# Fitting a minibinder to a bacterial WGR domain-containing protein

How does a binder cover an oily patch that has charged side chains all around it? It must shield hydrocarbon from water while leaving each nearby polar group either solvated or paired. That is the problem posed by this site on a bacterial WGR domain-containing protein, approached here with a helical minibinder of 67 residues.

Target sequence: MILLKNTKERVSYYKIDIYPTLFGDFLIQREYGALHHKAPTNIIKEYADTHKDALLHILNLAVDKKNLGYLRVSKHCVY

Starting binder: SYYEEKIKALRFIGPVYRLVRELIRQGGAREARNVVRKLLQITSPPFRPIVRRMLAEAEAAVEEEEQ

Co-folded model of the target and the binder:
């Protein structure tokens, strides 16, 4: 899931990914930075015990970022 | 491609919908309704009709539990 925010100075991105681990829990990986940069400004890793908890956490993160002016953008979202 | 973006969107909406249905089955219709409301806030326009149908289902379940 990728969210974008336009500011006066740059386009910022916020990326959220979920990965099952070998231990049966779930890694939620968050990545953010400026869209045109070669590397992210930061990568944050969090763990959830269950798939339910991971999905709820991702959902809350995405809503919070939307309230801060991030938008879920797809090349085909208008079609 | 268009199909690739559809698949990516459905990969999140699908699991969330299964969670919503399980919450309703367990008598957690209010929680399910809140989950769908949050999902709708972040849903891209082409997929909003699907999520609105999920919301109608959750709202009906809340009404049933409140009787």
């Amino acid at each position: 899931m990728i969210l974008l925010k336009n500011t006066k100075e740059r386009v910022s991105y916020y990326k959220i990914d979920i990965y099952p681990t070998l231990f049966g829990d779930f890694l939620i990986q968050r990545e953010y930075g400026a869209l045109h940069h070669k590397a992210p400004t930061n990568i944050i890793k969090e763990y959830a015990d269950t798939h339910k908890d991971a999905l709820l956490h991702i959902l809350n993160l995405a809503v919070d970022k939307k309230n801060l002016g991030y938008l879920r953008v797809s090349k085909h979202c208008v079609y | 491609s268009y199909y690739e973006e559809k698949i990516k969107a459905l990969r999140f909406i699908g699991p969330v919908y299964r969670l919503v249905r399980e919450l309703i089955r367990q008598g957690g219709a209010r929680e399910a309704r809140n989950v769908v409301r949050k999902l709708l806030q972040i849903t891209s326009p082409p997929f909003r009709p699907i999520v609105r149908r999920m919301l109608a289902e959750a709202e009906a379940a809340v009404e049933e539990e409140e009787q």

All structures and binding effects described here are model predictions, not experimental findings. Each round edits the incumbent, meaning the best design so far.

## E59D

Is the E59D variant predicted to be at least as good as the incumbent?

Yes, it roughly matches it, though the edit is not kept. Neither glutamate nor the shorter aspartate makes lasting contact with the target from this spot in binder helix 3.

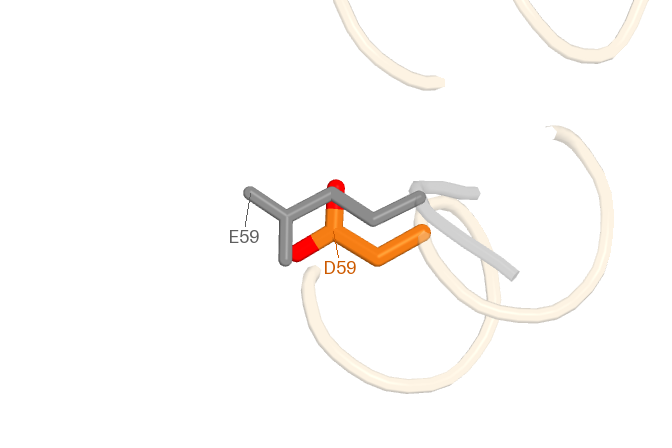
E59D, with no target residue near enough to draw; close-ups show old side chains in gray, new ones in orange and target residues in blue. These views use one predicted model apiece and draw its polar contacts as dashes; the text follows the consensus of the predictions, so the two can differ.

## F12Y

After F12Y, is the binder expected to attach better?

No, it is expected to attach far less well. Phe12, in binder helix 1, nestles among the target's Met1, Leu55, Ile58 and Leu59, whereas the tyrosine variant has no reliable placement. Burying an added hydroxyl in this oily pocket is probably costly.

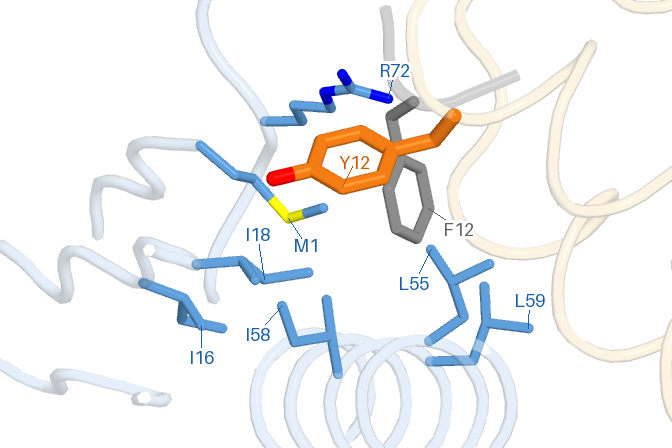
F12Y with target residues including Met1, Leu55, Ile58 and Leu59.

## L39V

Where does L39V stand against the incumbent in predicted binding?

Far behind. Leu39, in binder helix 2, rests against the target's Leu59, and with valine no dependable complex emerges. Valine is shorter and less suited to helices, so lost reach or weaker local structure could be responsible.

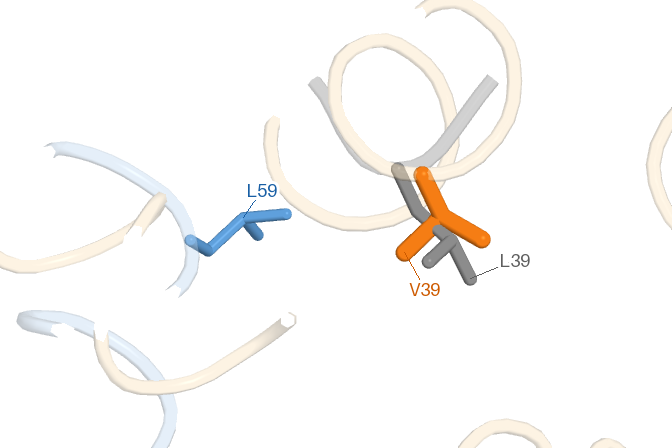
L39V laid onto the earlier pose, beside target Leu59.

## F12H

What is F12H predicted to do to complex formation?

It strongly disfavors it. The model cannot settle on a binding position once histidine replaces the ring lying against target Met1, Leu55, Ile58 and Leu59. Together with tyrosine, this suggests that the pocket needs a nonpolar occupant and that aromaticity is not enough.

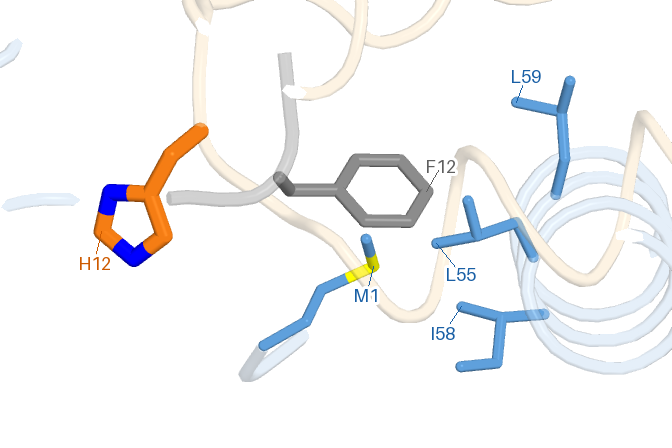
F12H laid onto the earlier pose, with target Met1, Leu55, Ile58 and Leu59.

## E5I, E31M and I42S

Does a variant with E5I, E31M and I42S reach the incumbent's predicted binding?

No, it falls far short, and its placement is uncertain. In the incumbent, Glu5 grazes target Ser74, Glu31 grazes target Lys52 and Leu56, and Ile42 in helix 2 covers target Leu59, Ala62 and Val63. Serine plausibly forfeits that hydrophobic cover, but the edits cannot be judged separately.

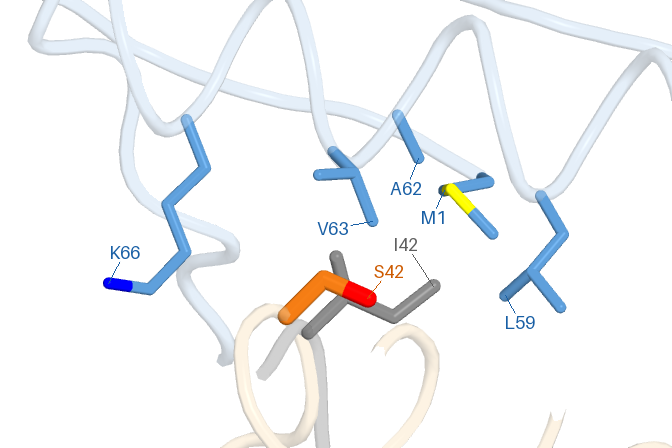
I42S laid onto the earlier pose, with target Met1, Leu59, Ala62, Val63 and Lys66.

## P15S, V20A and I42V

With P15S, V20A and I42V, does the modelled binder attach better?

No, it is predicted to attach less well, and in a different orientation. In binder helix 1, Pro15 lies against target Leu55, whereas Ser15 hydrogen-bonds to target Arg72. Ala20 brushes target Leu59, where Val20 has no lasting partner. Binder position 42 leaves the target's Leu59, Ala62 and Val63 for Lys66 and Asn67. Trading oily contacts for polar ones may explain the loss.

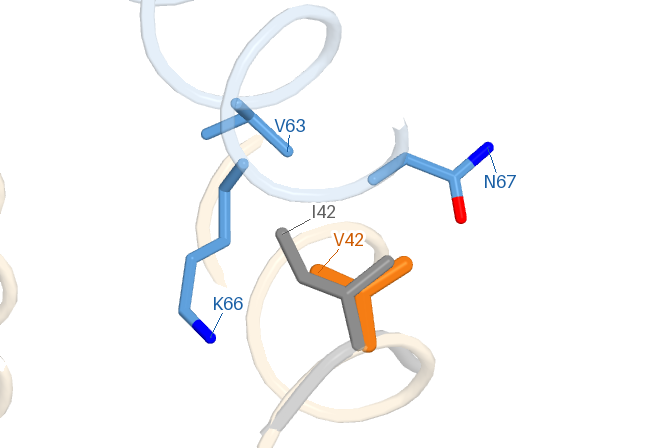
I42V, with the old binder laid onto the new pose, near target Val63, Lys66 and Asn67.

## Y2N, E5T and V16K

Where do Y2N, E5T and V16K leave the binder in computed binding?

Far behind the incumbent, with no trustworthy docking arrangement. The original Tyr2, Glu5 and Val16, all in binder helix 1, only skim the target's His76, Ser74 and Leu55, respectively. A lysine charge beside the oily Leu55 is a plausible liability, though it is not tested alone.

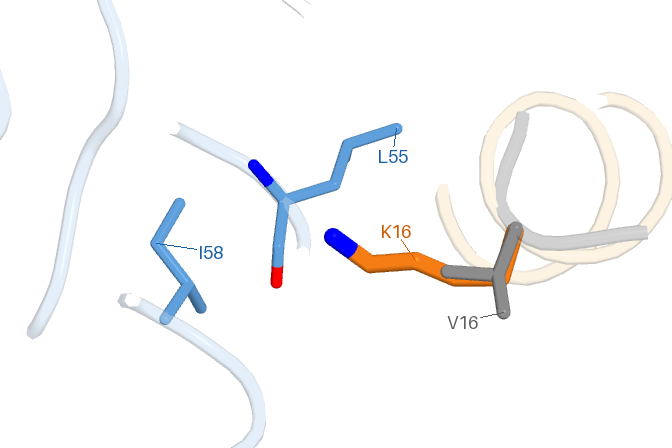
V16K laid onto the earlier pose, with target Leu55 and Ile58.

## E5Q, V35F and K38I

How are E5Q, V35F and K38I expected to affect complex formation?

They strongly disfavor it, leaving the binding geometry unresolved. Binder Glu5 is peripheral, but in helix 2 Val35 meets target Leu56, while Lys38 lies along target Leu59 and Val63 and hydrogen-bonds to Asn60. Phenylalanine may crowd the interface, and an isoleucine side chain cannot supply that bond.

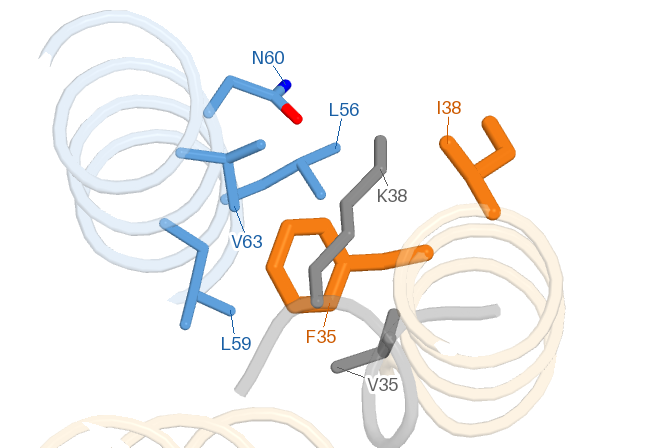
V35F and K38I with target Leu56, Leu59, Asn60 and Val63.

## A9D, I42V and P46E

Is a variant carrying A9D, I42V and P46E predicted to equal the incumbent at least?

Yes, and it surpasses it by a wide margin, becoming the new incumbent. In binder helix 1, Ala9 hardly reaches target Arg72, but Asp9 forms a salt bridge with it. Val42 keeps isoleucine's contacts with target Ala62 and Val63, gives up Leu59 and gains a backbone hydrogen bond to Arg72. In helix 3, Glu46 hydrogen-bonds to the backbone of target Lys75, where proline has no steady partner.

Elsewhere, binder Tyr2, Glu5 and Pro15 gain contacts with target Lys75, Ile2 and His51, respectively, while binder Lys38 loses target Leu59. Pairing the arginine is an appealing explanation, but the gain belongs to the edits as a set.

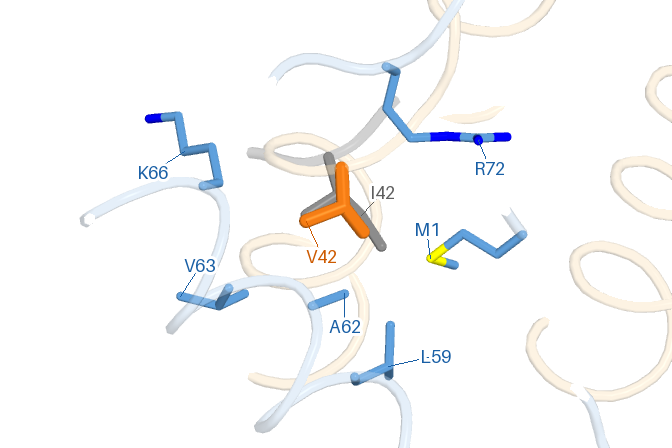
I42V with target Met1, Leu59, Ala62, Val63, Lys66 and Arg72.

## P15A

After P15A, is the binder expected to attach better than before?

Yes, it is, and the edit joins the incumbent. Binder Pro15 touches target His51 and Leu55, while alanine keeps only Leu55, which binder Leu19 now also reaches. Binder Val16 and Val35 lose their packing against the target, and Glu46 its hydrogen bond. The contacts alone do not explain the gain; alanine may steady helix 1 by restoring the backbone NH that proline lacks.

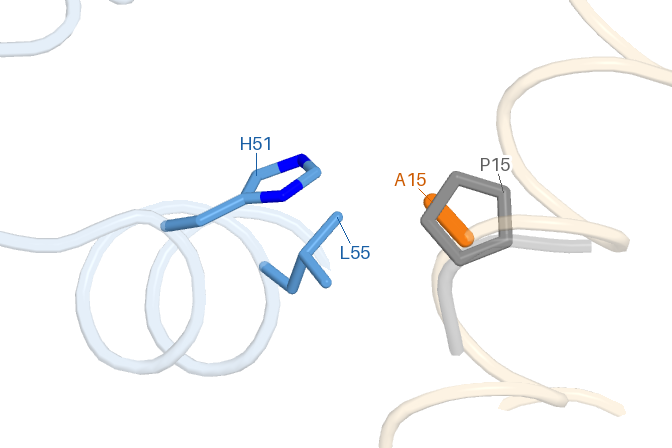
P15A with target His51 and Leu55.

## A15S

Where does A15S stand in predicted binding?

About level with the incumbent, so alanine stays. Both residues sit against target Leu55, suggesting that this binder position tolerates a small side chain with or without a hydroxyl.

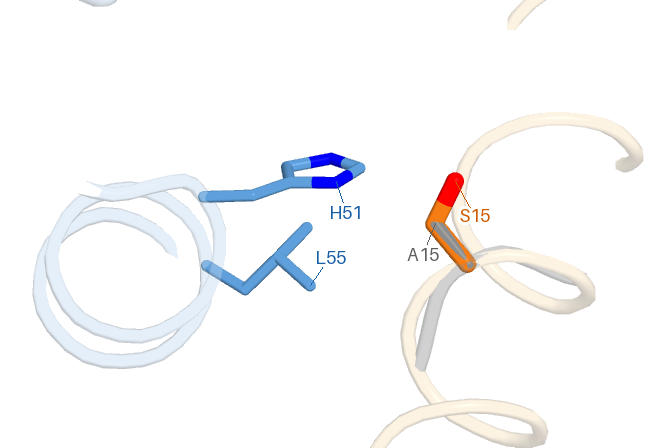
A15S with target His51 and Leu55.

## K8D, K38R and V42I

What do K8D, K38R and V42I do to modelled complex formation?

They strongly disfavor it, and the binder shifts. Lys8 in binder helix 1 forms a salt bridge with target Asp17, close to target Lys15; Asp8 instead engages target Arg72, Lys75 and the Cys77 backbone. Binder Glu5 loses its contact with target Ile2 and its bridge to Lys15.

Arg38 and Ile42 both reach target Leu59, and Arg38 retains the bond to target Asn60, but position 42 loses its backbone bond to Arg72. The added packing apparently cannot make up for the rearranged polar network.

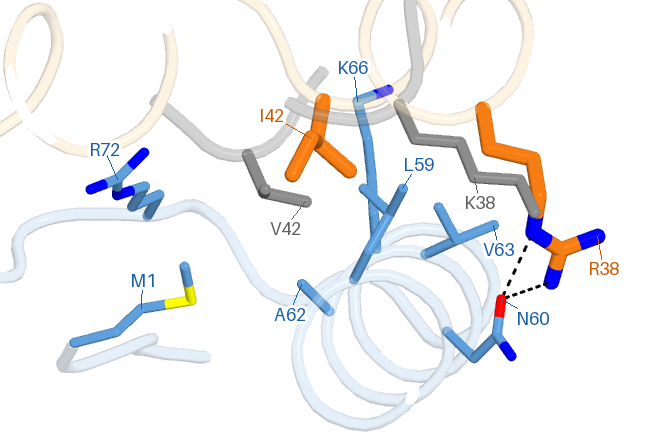
V42I and K38R with target residues including Leu59, Asn60, Val63 and Arg72.

## Q41R

Does Q41R clear the bar of the incumbent's predicted binding?

No, it misses by a long way. Gln41 in binder helix 2 leans on target Lys66, whereas Arg41 finds no lasting partner and the binder docks differently. Repulsion between arginine and that lysine is a possible cause.

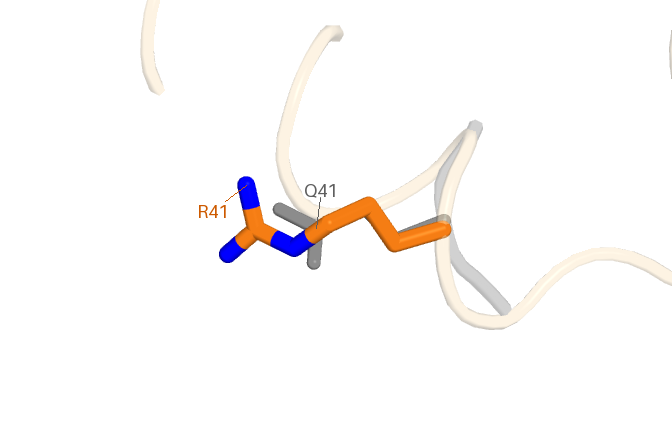
Q41R, with the old binder laid onto the new pose and no target residue near enough to draw.

## D9A, V42I and E46P

With D9A, V42I and E46P, is attachment predicted to improve?

No, it is predicted to be far weaker. Restoring these starting residues removes the salt bridges from binder Asp9 to target Arg72 and from binder Glu5 to target Lys15. Ile42 keeps valine's contacts, and Pro46 loses only a glancing touch on target Ser74. This points toward the charge pairs, without isolating any edit.

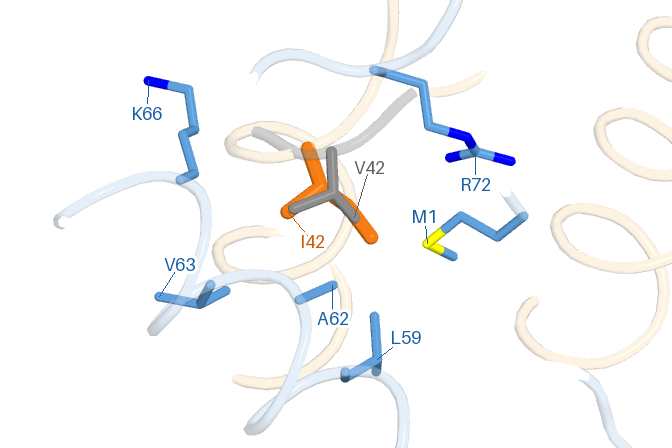
V42I with target Met1, Leu59, Ala62, Val63, Lys66 and Arg72.

## K6I

How does K6I compare with the incumbent in computed binding?

It is roughly level and is not adopted. Lys6 in binder helix 1 sits near the similarly charged target Arg72, while isoleucine just brushes target Lys75. The apparent repulsion seems to cost little, perhaps because water screens it.

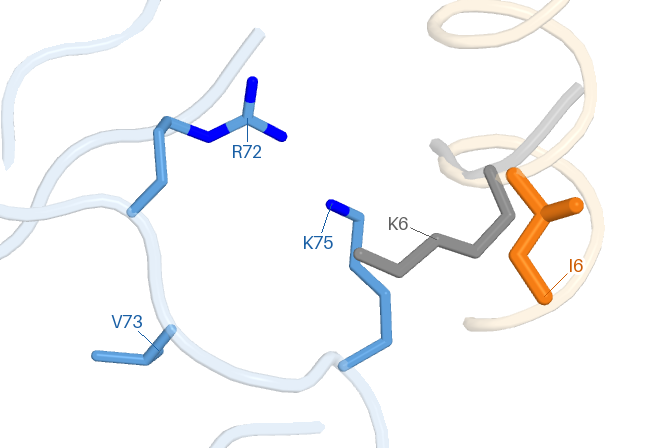
K6I with target Arg72, Val73 and Lys75.

## L19F

What is the predicted effect of L19F on complex formation?

Formation is strongly disfavored. Leu19 in binder helix 1 fits against target Lys52, Leu55 and Leu56, but the phenylalanine variant cannot be placed with any assurance. The larger, rigid ring probably does not fit that space.

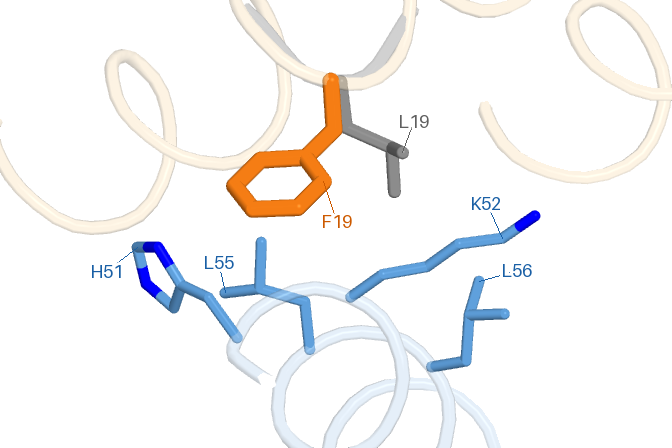
L19F laid onto the earlier pose, with target His51, Lys52, Leu55 and Leu56.

## Which design comes out best?

The best design carries A9D, P15A, I42V and P46E. It is predicted to bind far better than the starting binder, with a confidently modelled interface.

Final binder: SYYEEKIKDLRFIGAVYRLVRELIRQGGAREARNVVRKLLQVTSPEFRPIVRRMLAEAEAAVEEEEQ

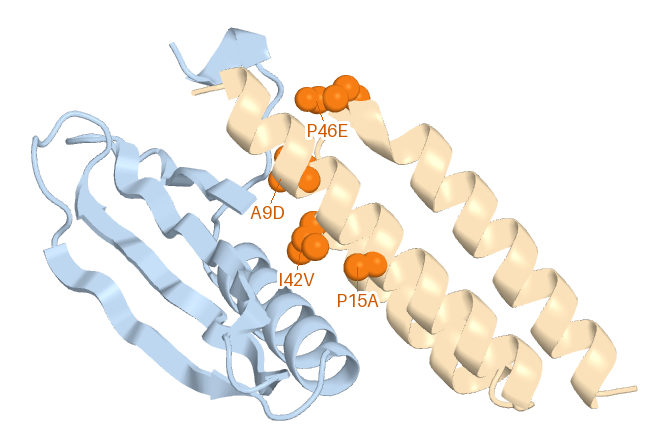
The whole final complex, with the target in pale blue, the binder in pale orange and side chains that differ from the start as orange spheres.

## What does this target want from a binder?

The predictions favor a closely fitted nonpolar center, with binder Phe12, Leu19 and Leu39 covering the target helix around Leu55 and Leu59. Beside it, they favor alanine or serine at binder position 15, and hydrophobic Val42 against target Ala62 and Val63, although valine is never tested alone.

Around that center, they favor complementary polar groups. Binder Asp9, Glu5, Lys8 and Glu31 pair with target Arg72, Lys15, Asp17 and Lys52, respectively, and binder Lys38 hydrogen-bonds to target Asn60. Support for these comes from modelled contacts and combined edits. Binder positions 6 and 59 tolerate the substitutions tried.

In the binder, the predictions argue against polar rings at position 12, a bulky ring at 19, shortening to valine at 39, and arginine in place of neutral Gln41 beside the target's Lys66.